# Designing a minibinder against a Pim-1-like kinase

How does a small protein hold on to the edge of a β-sheet? It has to satisfy backbone hydrogen-bonding groups, cover nonpolar side chains and accommodate the charges around them. That was the problem posed by this site on a Pim-1-like serine/threonine kinase from perching birds (Passeriformes).

The target sequence, possibly only part of the protein: MLLPQPDGASAPLEVVLLAKVSTGFPGVVQLLEWLELPNCIVMVLERPEQCQDLHRFIRARRFLPEEVTRELFRQVLEAVRRCTSCGVLHRDIKPENILVDLDTGQAKLIDFGCGTYLQDTV

The 66-residue starting binder: LRRLREAESRGLSVMVLAKFEDPAGLTEPEREFIDRLFRRVREGASLEAIVELMEEFEALRRAAAQ

Backbone model:
């Protein structure tokens, strides 16, 4: 197996999509390194020191204040816009695929395993 | 990787995501590699150390494939 290639033809689609949308954007976790094995893909990602996925974030708290909910929703929409601007469609936006930085409140998309290239003109 | 070293100086933490198509199909060396990788991340290893571990494993795979 080789390190990432310029054209991305031999890299897993998930890696290509993640690398494309994450660069220079805080709303997607940053891909640092990856390795493809015959039956497994290993990805090394930048992680906030204090973080929790949104599903667990919500469950750990009986309810979220409206202000927190609205801000998280806004950030997720911004991340979706980032994907669209890069020609990417995530297709699996759900709380389990959103990481929350507990120190800053920044929401970050993870797991582009269901993603694809956008077919429509934007 | 030099650019990643500069970002790392800002207190960067890392995590590992492993996506399995067939977990039962992992060879013993692959399983050991993944276990070492997770252990090193848990111990707070630098990104450089993690990449070195990945490169070491790739070299072993290349030698075994001859």
């Amino acid at each position: 197996m080789l390190l990432p290639q310029p054209d991305g033809a031999s890299a897993p689609l998930e890696v290509v999509l993640l690398a494309k949308v994450s660069t220079g954007f805080p709303g997607v976790v940053q891909l640092l390194e990856w390795l493809e094995l015959p039956n497994c893909i290993v990805m090394v990602l930048e992680r906030p020191e204090q973080c929790q996925d949104l599903h667990r974030f919500i469950r750990a708290r009986r309810f979220l204040p409206e202000e927190v909910t609205r801000e998280l929703f806004r950030q997720v929409l911004e991340a979706v816009r980032r994907c669209t601007s890069c020609g990417v469609l995530h297709r699996d936006i759900k709380p389990e695929n959103i990481l929350v930085d507990l120190d800053t409140g920044q929401a970050k998309l993870i797991d582009f395993g269901c993603g694809t290239y956008l077919q429509d003109t934007v | 990787l030099r650019r990643l070293r500069e970002a790392e100086s800002r207190g960067l933490s890392v995590m590992v995501l492993a996506k399995f198509e067939d977990p039962a199909g992992l060879t013993e060396p692959e399983r050991e590699f993944i276990d070492r990788l997770f252990r090193r991340v848990r111990e707070g290893a630098s990104l450089e150390a993690i990449v070195e571990l990945m490169e070491e494993f790739e070299a072993l795979r290349r030698a075994a494939a001859q």

All structures and binding outcomes here were computed predictions, not measurements. The starting binder paired its second strand with a target strand and laid two helices against the sheet. Each variant was made from, and compared with, the best design so far, the incumbent. Residues belong to the binder unless marked as the target's.

1. The variant with p.Glu6Phe and p.Met15Thr was predicted to be a better binder than the starting design. Thr15 kept methionine's backbone hydrogen bond to target Leu45 and its packing against target Leu45 and Arg47, but no longer reached target Leu99. Position 6 made no lasting contact either way. Threonine suits β-strands, though neither substitution could be credited alone. Both were carried forward.

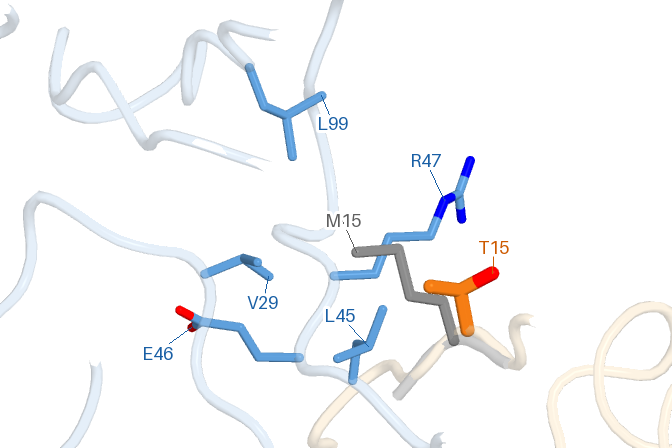
The p.Met15Thr site, with the old side chain gray, the new one orange, and target residues including Leu45, Arg47 and Leu99 blue. In every panel, a dashed line is a polar contact in that particular model; the text goes by what most predictions agree on, which may be fewer bonds.

2. With p.Glu21Tyr and p.Arg61Lys present, the binder's predicted hold loosened. Tyr21 kept the loop's backbone bond to target Asn39 and added packing against target Asn39 and Cys40. In the second helix, however, Lys61 only grazed target Leu37, where arginine had rested. That loss may have outweighed the gain.

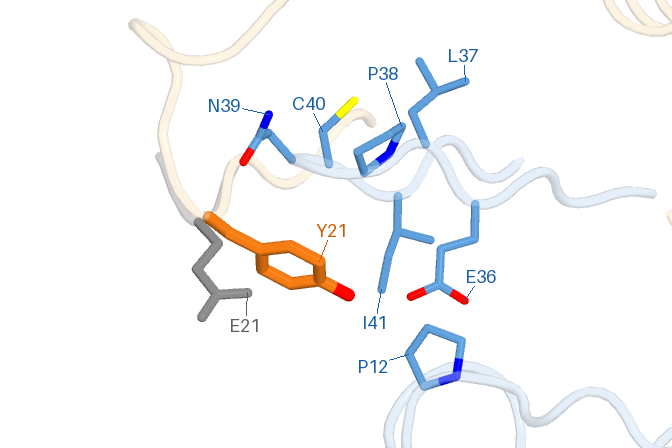
The p.Glu21Tyr site beside target Asn39 and Cys40.

3. Once p.Val14Arg and p.Asp22Ile were introduced, the modelled interaction weakened sharply. Val14 had lain against target Val44, and Asp22 against target Asn39, but the variant could not be placed reliably. Putting a long, charged side chain at a nonpolar strand contact was one plausible cause.

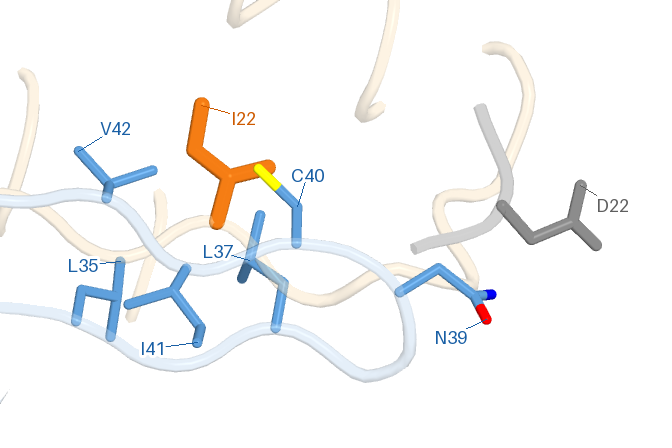
The p.Asp22Ile site near target Asn39 and Cys40, with the variant laid onto the earlier pose.

4. Modelling suggested that, upon p.Phe6Val and p.Glu30Trp, the binder lost affinity. Position 6 stayed out of contact, while Trp30, in the first helix, touched target Pro38 as well as Leu37. The binder shifted, gaining salt bridges from Arg3 to target Glu14 and Asp111 but losing backbone bonds from Ser13 and Thr15. The bulky ring may have disturbed the strand pairing.

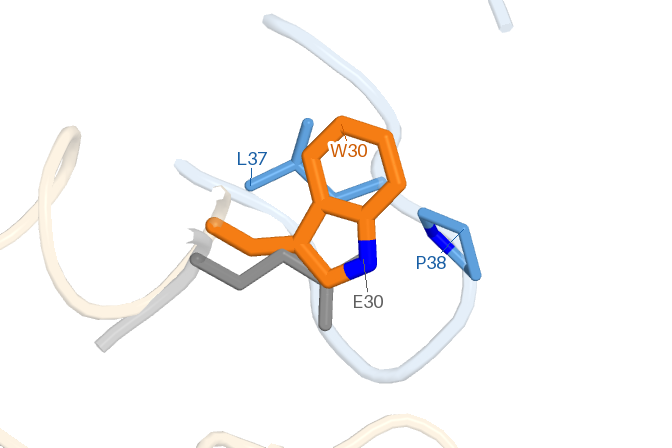
The p.Glu30Trp site with target Leu37 and Pro38.

5. The variant with p.Glu21Ala and p.Glu30Asn was computed to be affinity-lowering. Ala21 kept the backbone bond to target Asn39 and nestled against it, while Asn30 still met target Leu37, now joined by the binder's Ile34. These contacts did not explain the decline.

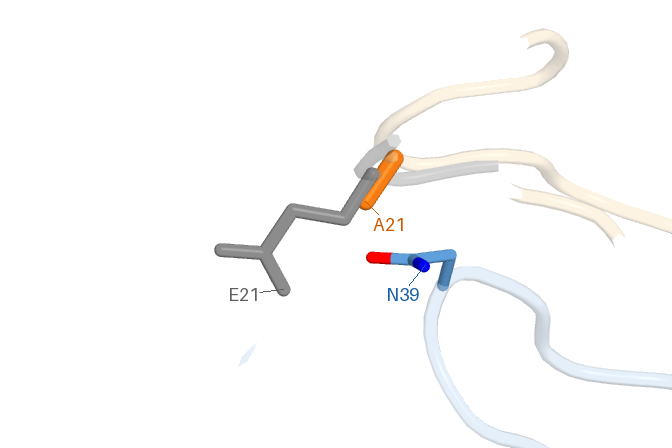
The p.Glu21Ala site beside target Asn39.

6. With p.Lys19Thr and p.Leu47Asn, the binder was predicted to bind far less tightly. Lys19 had formed salt bridges with target Glu14 and Asp111, and Leu47 had covered target Leu32. No dependable pose emerged, perhaps because a positive charge and a hydrophobic contact were removed together.

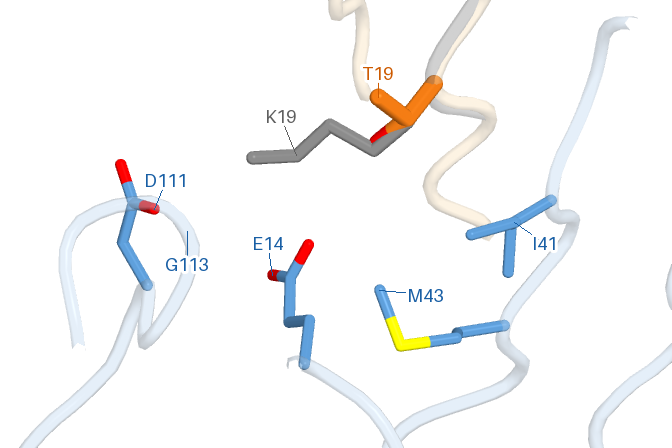
The p.Lys19Thr site with target Glu14, Ile41, Met43 and Asp111.

7. The variant with p.Ser13Asp and p.Arg61Leu was a much worse predicted binder than the incumbent. Ser13 had hydrogen-bonded to target Glu49; aspartate kept the backbone bond to target Arg47 but brought a negative charge near that glutamate, probably repelling it. Leu61 scarcely reached target Leu37, and Glu58 lost contact with target Leu35.

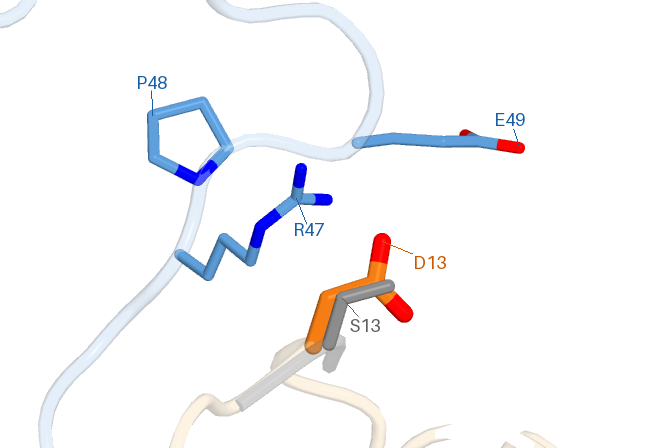
The p.Ser13Asp site with target Arg47, Pro48 and Glu49.

8. With p.Leu1Tyr and p.Leu17Phe in place, the computed hold loosened. Position 1 had no stable contact before or after. Phe17 retained the backbone bond to target Met43 and packing against target Leu45, but lost leucine's packing against that methionine, suggesting that the rigid ring fitted less well.

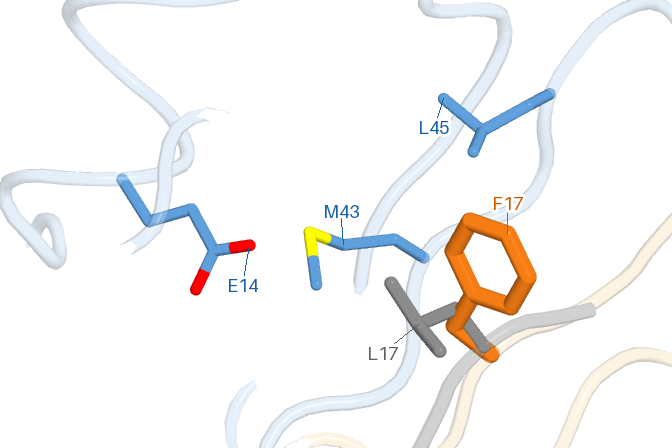
The p.Leu17Phe site among target Glu14, Met43 and Leu45.

9. Once p.Ser13Trp and p.Leu37His were introduced, the predicted interaction weakened greatly, leaving the pose uncertain. Tryptophan may have been too large for serine's place beside target Glu49. The binder's Leu37 had only brushed target Val42, but a polar replacement might have unsettled the binder's own fold.

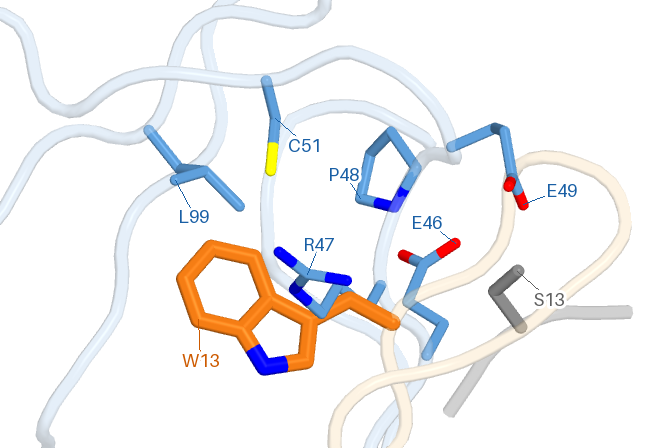
The p.Ser13Trp site near target Arg47 and Glu49, with the variant superposed on the earlier pose.

10. Modelling suggested that, upon p.Phe6Lys and p.Glu58Gln, the binder roughly retained its affinity. Position 6 remained unengaged, and Gln58 leaned on target Leu35 as glutamate had, so that contact apparently needed no charge. The incumbent stayed.

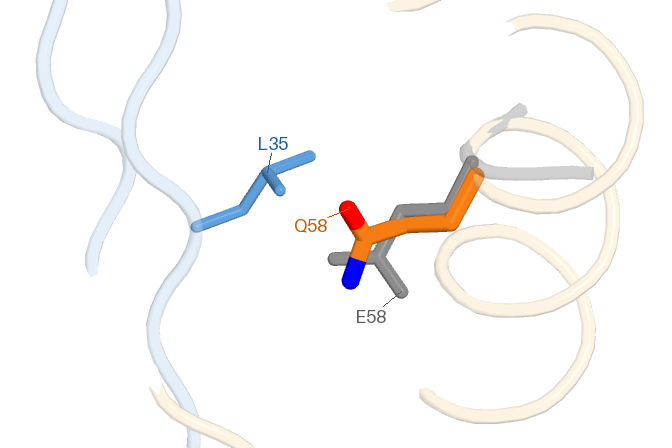
The p.Glu58Gln site beside target Leu35.

11. The variant with p.Thr15Ile and p.Glu30Trp was predicted to be affinity-lowering. Trp30 again added target Pro38, and again the binder shifted. Position 15 moved its backbone bond from target Leu45 to target Met43, and Gly11 replaced Ser13 opposite target Arg47. Glu8 gained a salt bridge to that arginine, while Ser13 lost its bond to target Glu49. Tryptophan was common to both shifts, but was not tested alone.

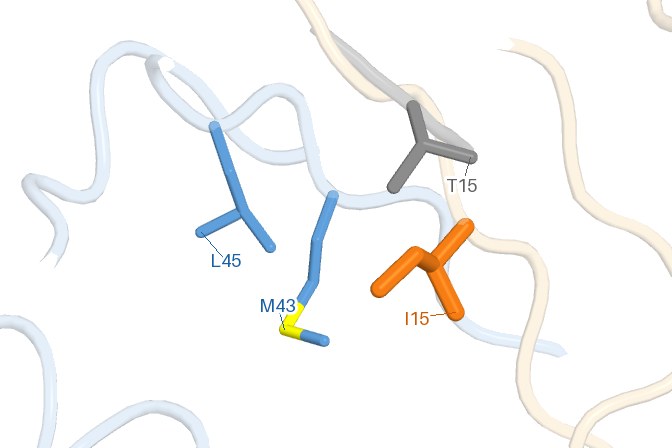
The p.Thr15Ile site with target Met43 and Leu45, the old binder laid onto the new pose.

12. With p.Arg2Asp and p.Asp22Tyr, the modelled binder appeared to bind far less tightly and had no trustworthy placement. Arg2 had skimmed target Leu32 and Glu33, and Asp22 had touched target Asn39. Repulsion from target Glu33 or a distorted binder loop could have contributed.

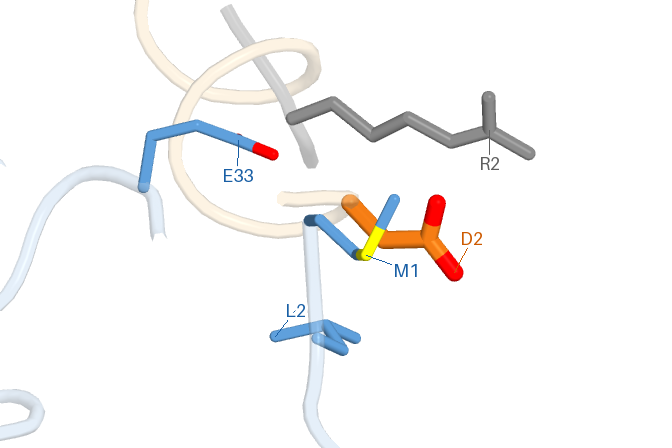
The p.Arg2Asp site near target Met1, Leu2 and Glu33, with the variant laid onto the earlier pose.

13. The variant with p.Glu30Gly and p.Ile50Glu was predicted to be a far worse binder, with no clear pose. Glu30 had rested on target Leu37, and Ile50 on target Val44. Glycine tends to destabilize helices, and burying glutamate is costly, so either could have been responsible.

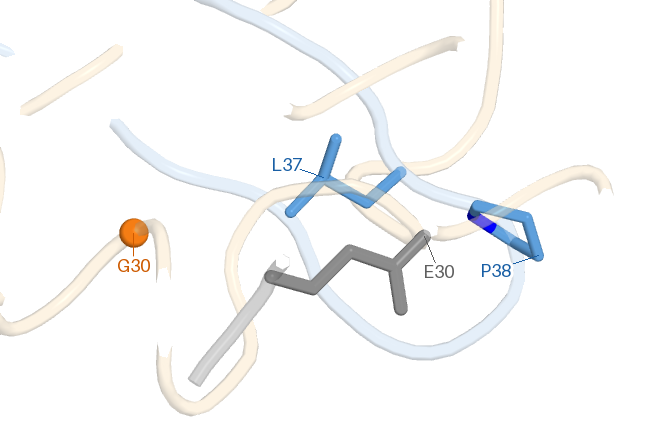
The p.Glu30Gly site near target Leu37 and Pro38, with the variant superposed on the earlier pose.

14. With p.Phe6Glu and p.Arg61Val present, the predicted hold loosened drastically, and the pose became unreliable. Phe6 had lacked a steady partner, whereas Arg61 had lain against target Leu37. Valine, short and poorly suited to helices, may have failed to replace that contact.

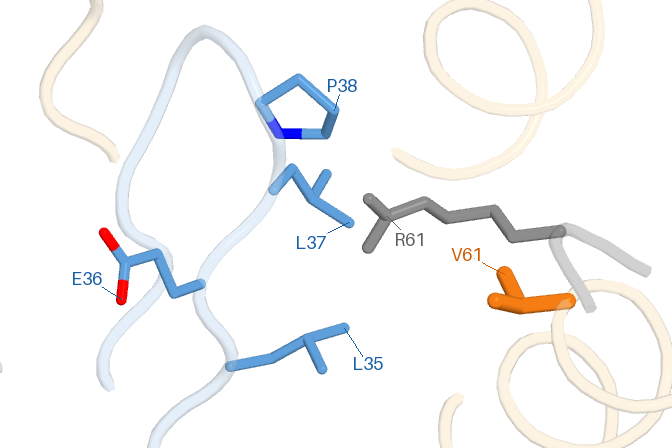
The p.Arg61Val site with target Leu35, Leu37 and Pro38.

15. Once p.Phe6Glu and p.Lys19Pro were introduced, the modelled interaction strengthened. Position 6 still made no steady contact. Pro19 gave up lysine's salt bridges and its backbone bond to target Ile41, and merely brushed target Asn39. The binder shifted: Ser13 and Thr15 left their former backbone partners, Arg3 took over target Glu14 and Asp111, and Glu8 met target Arg47. Proline lacks a backbone amide hydrogen and may have favored a different strand alignment. Both substitutions entered the incumbent.

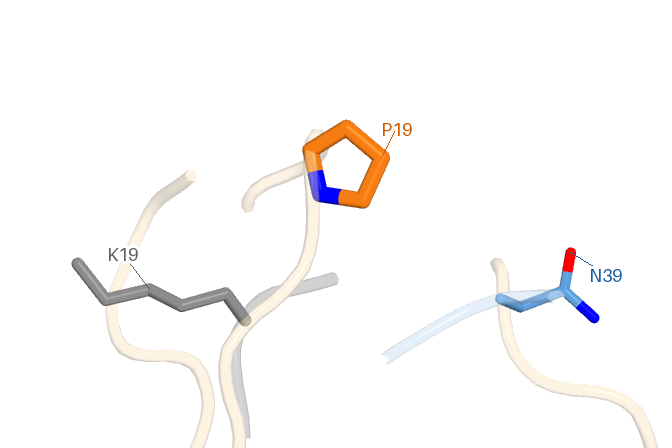
The p.Lys19Pro site near target Asn39, the old binder laid onto the new pose.

16. Modelling suggested that, upon p.Pro19Lys and p.Arg61Phe, the binder lost much of its affinity and could not be positioned with confidence. Pro19 had hardly touched target Asn39, while Arg61 had covered target Leu37 and Pro38. Restoring lysine might have undone the new alignment, or phenylalanine might have fitted poorly in place of flexible arginine.

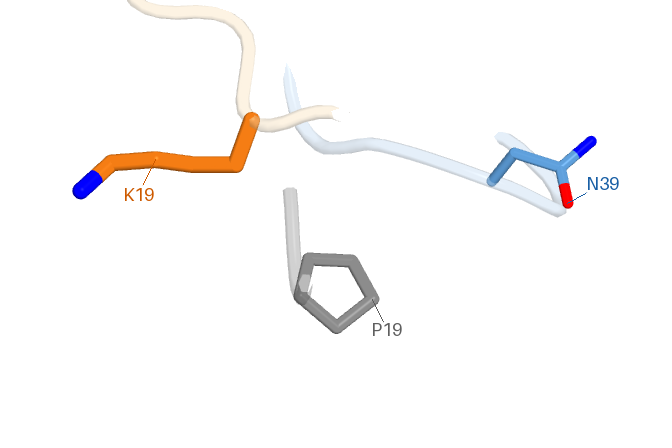
The p.Pro19Lys site near target Asn39, with the variant laid onto the earlier pose.

17. The variant with p.Leu1Gln and p.Arg10Lys was computed to be roughly affinity-preserving. Gln1 grazed target Ile41 as leucine had, and Lys10 touched target Glu49 more lightly than arginine. These loop positions seemed tolerant, and the incumbent stayed.

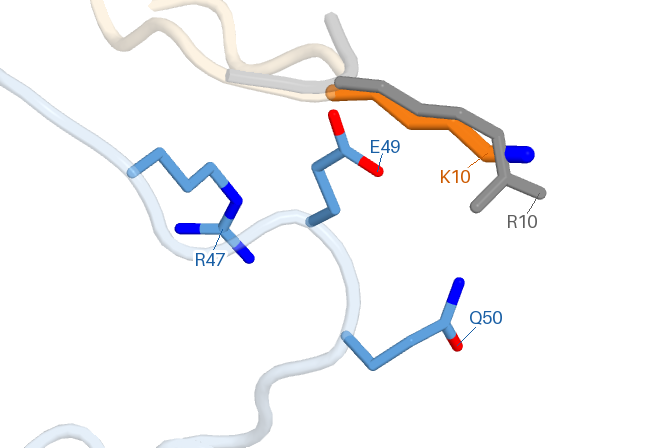
The p.Arg10Lys site with target Arg47, Glu49 and Gln50.

18. With p.Leu12Phe and p.Leu17Arg, the binder was predicted to bind more tightly. Leu12 had only skimmed target Leu45 and Arg47, whereas Phe12 settled against target Val44, which Val14 no longer contacted. Arg17 kept leucine's backbone bond to target Ile41 and packing against target Met43, and added salt bridges to target Glu14 and Asp111, as Arg3 released that glutamate. Better packing, charge pairing or both may have helped. Both substitutions were kept.

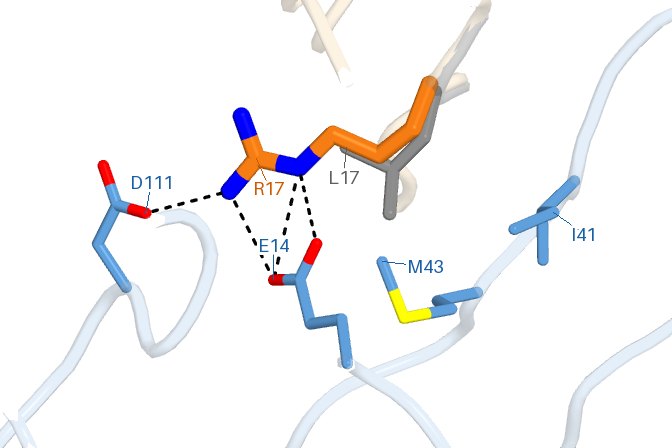
The p.Leu17Arg site among target Glu14, Ile41, Met43 and Asp111.

That variant was the best overall and was predicted to bind far better than the starting design. It carried p.Leu12Phe, p.Met15Thr, p.Leu17Arg and p.Lys19Pro, with position 6 back at glutamate.

Its sequence: LRRLREAESRGFSVTVRAPFEDPAGLTEPEREFIDRLFRRVREGASLEAIVELMEEFEALRRAAAQ

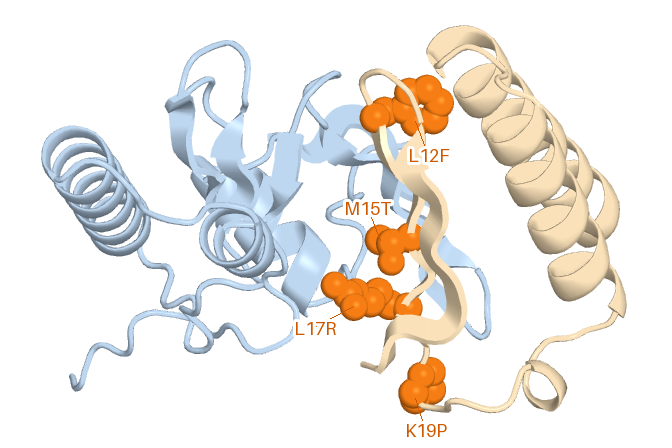
The whole final complex, with the target pale blue, the binder pale orange, and side chains that differ from the start as orange spheres.

What, then, did this target want? The predictions favored a paired strand, with the backbones of Gly11, Ser13, Thr15 and Arg17 bonded to target Arg47, Leu45, Met43 and Ile41, respectively, followed by proline at position 19. They also favored complementary charges: Arg17 by target Glu14 and Asp111, Arg3 by that aspartate, and Glu8 by target Arg47. Which position supplied a charge depended on the strand's alignment.

Beside the strand, the favored design covered target Leu32, Leu35, Leu37 and Val44 with the hydrophobic Phe12, Phe33, Leu47, Met54 and Phe57, while the long side chains of Glu30 and Arg61 flanked target Leu37. Every variant that replaced Asp22, Glu30 or Arg61 fared worse. The predictions also disfavored acidic or bulky residues at position 13, and polar or charged ones at 14, 47 and 50. Because substitutions always came in pairs, each of these warnings remained an inference.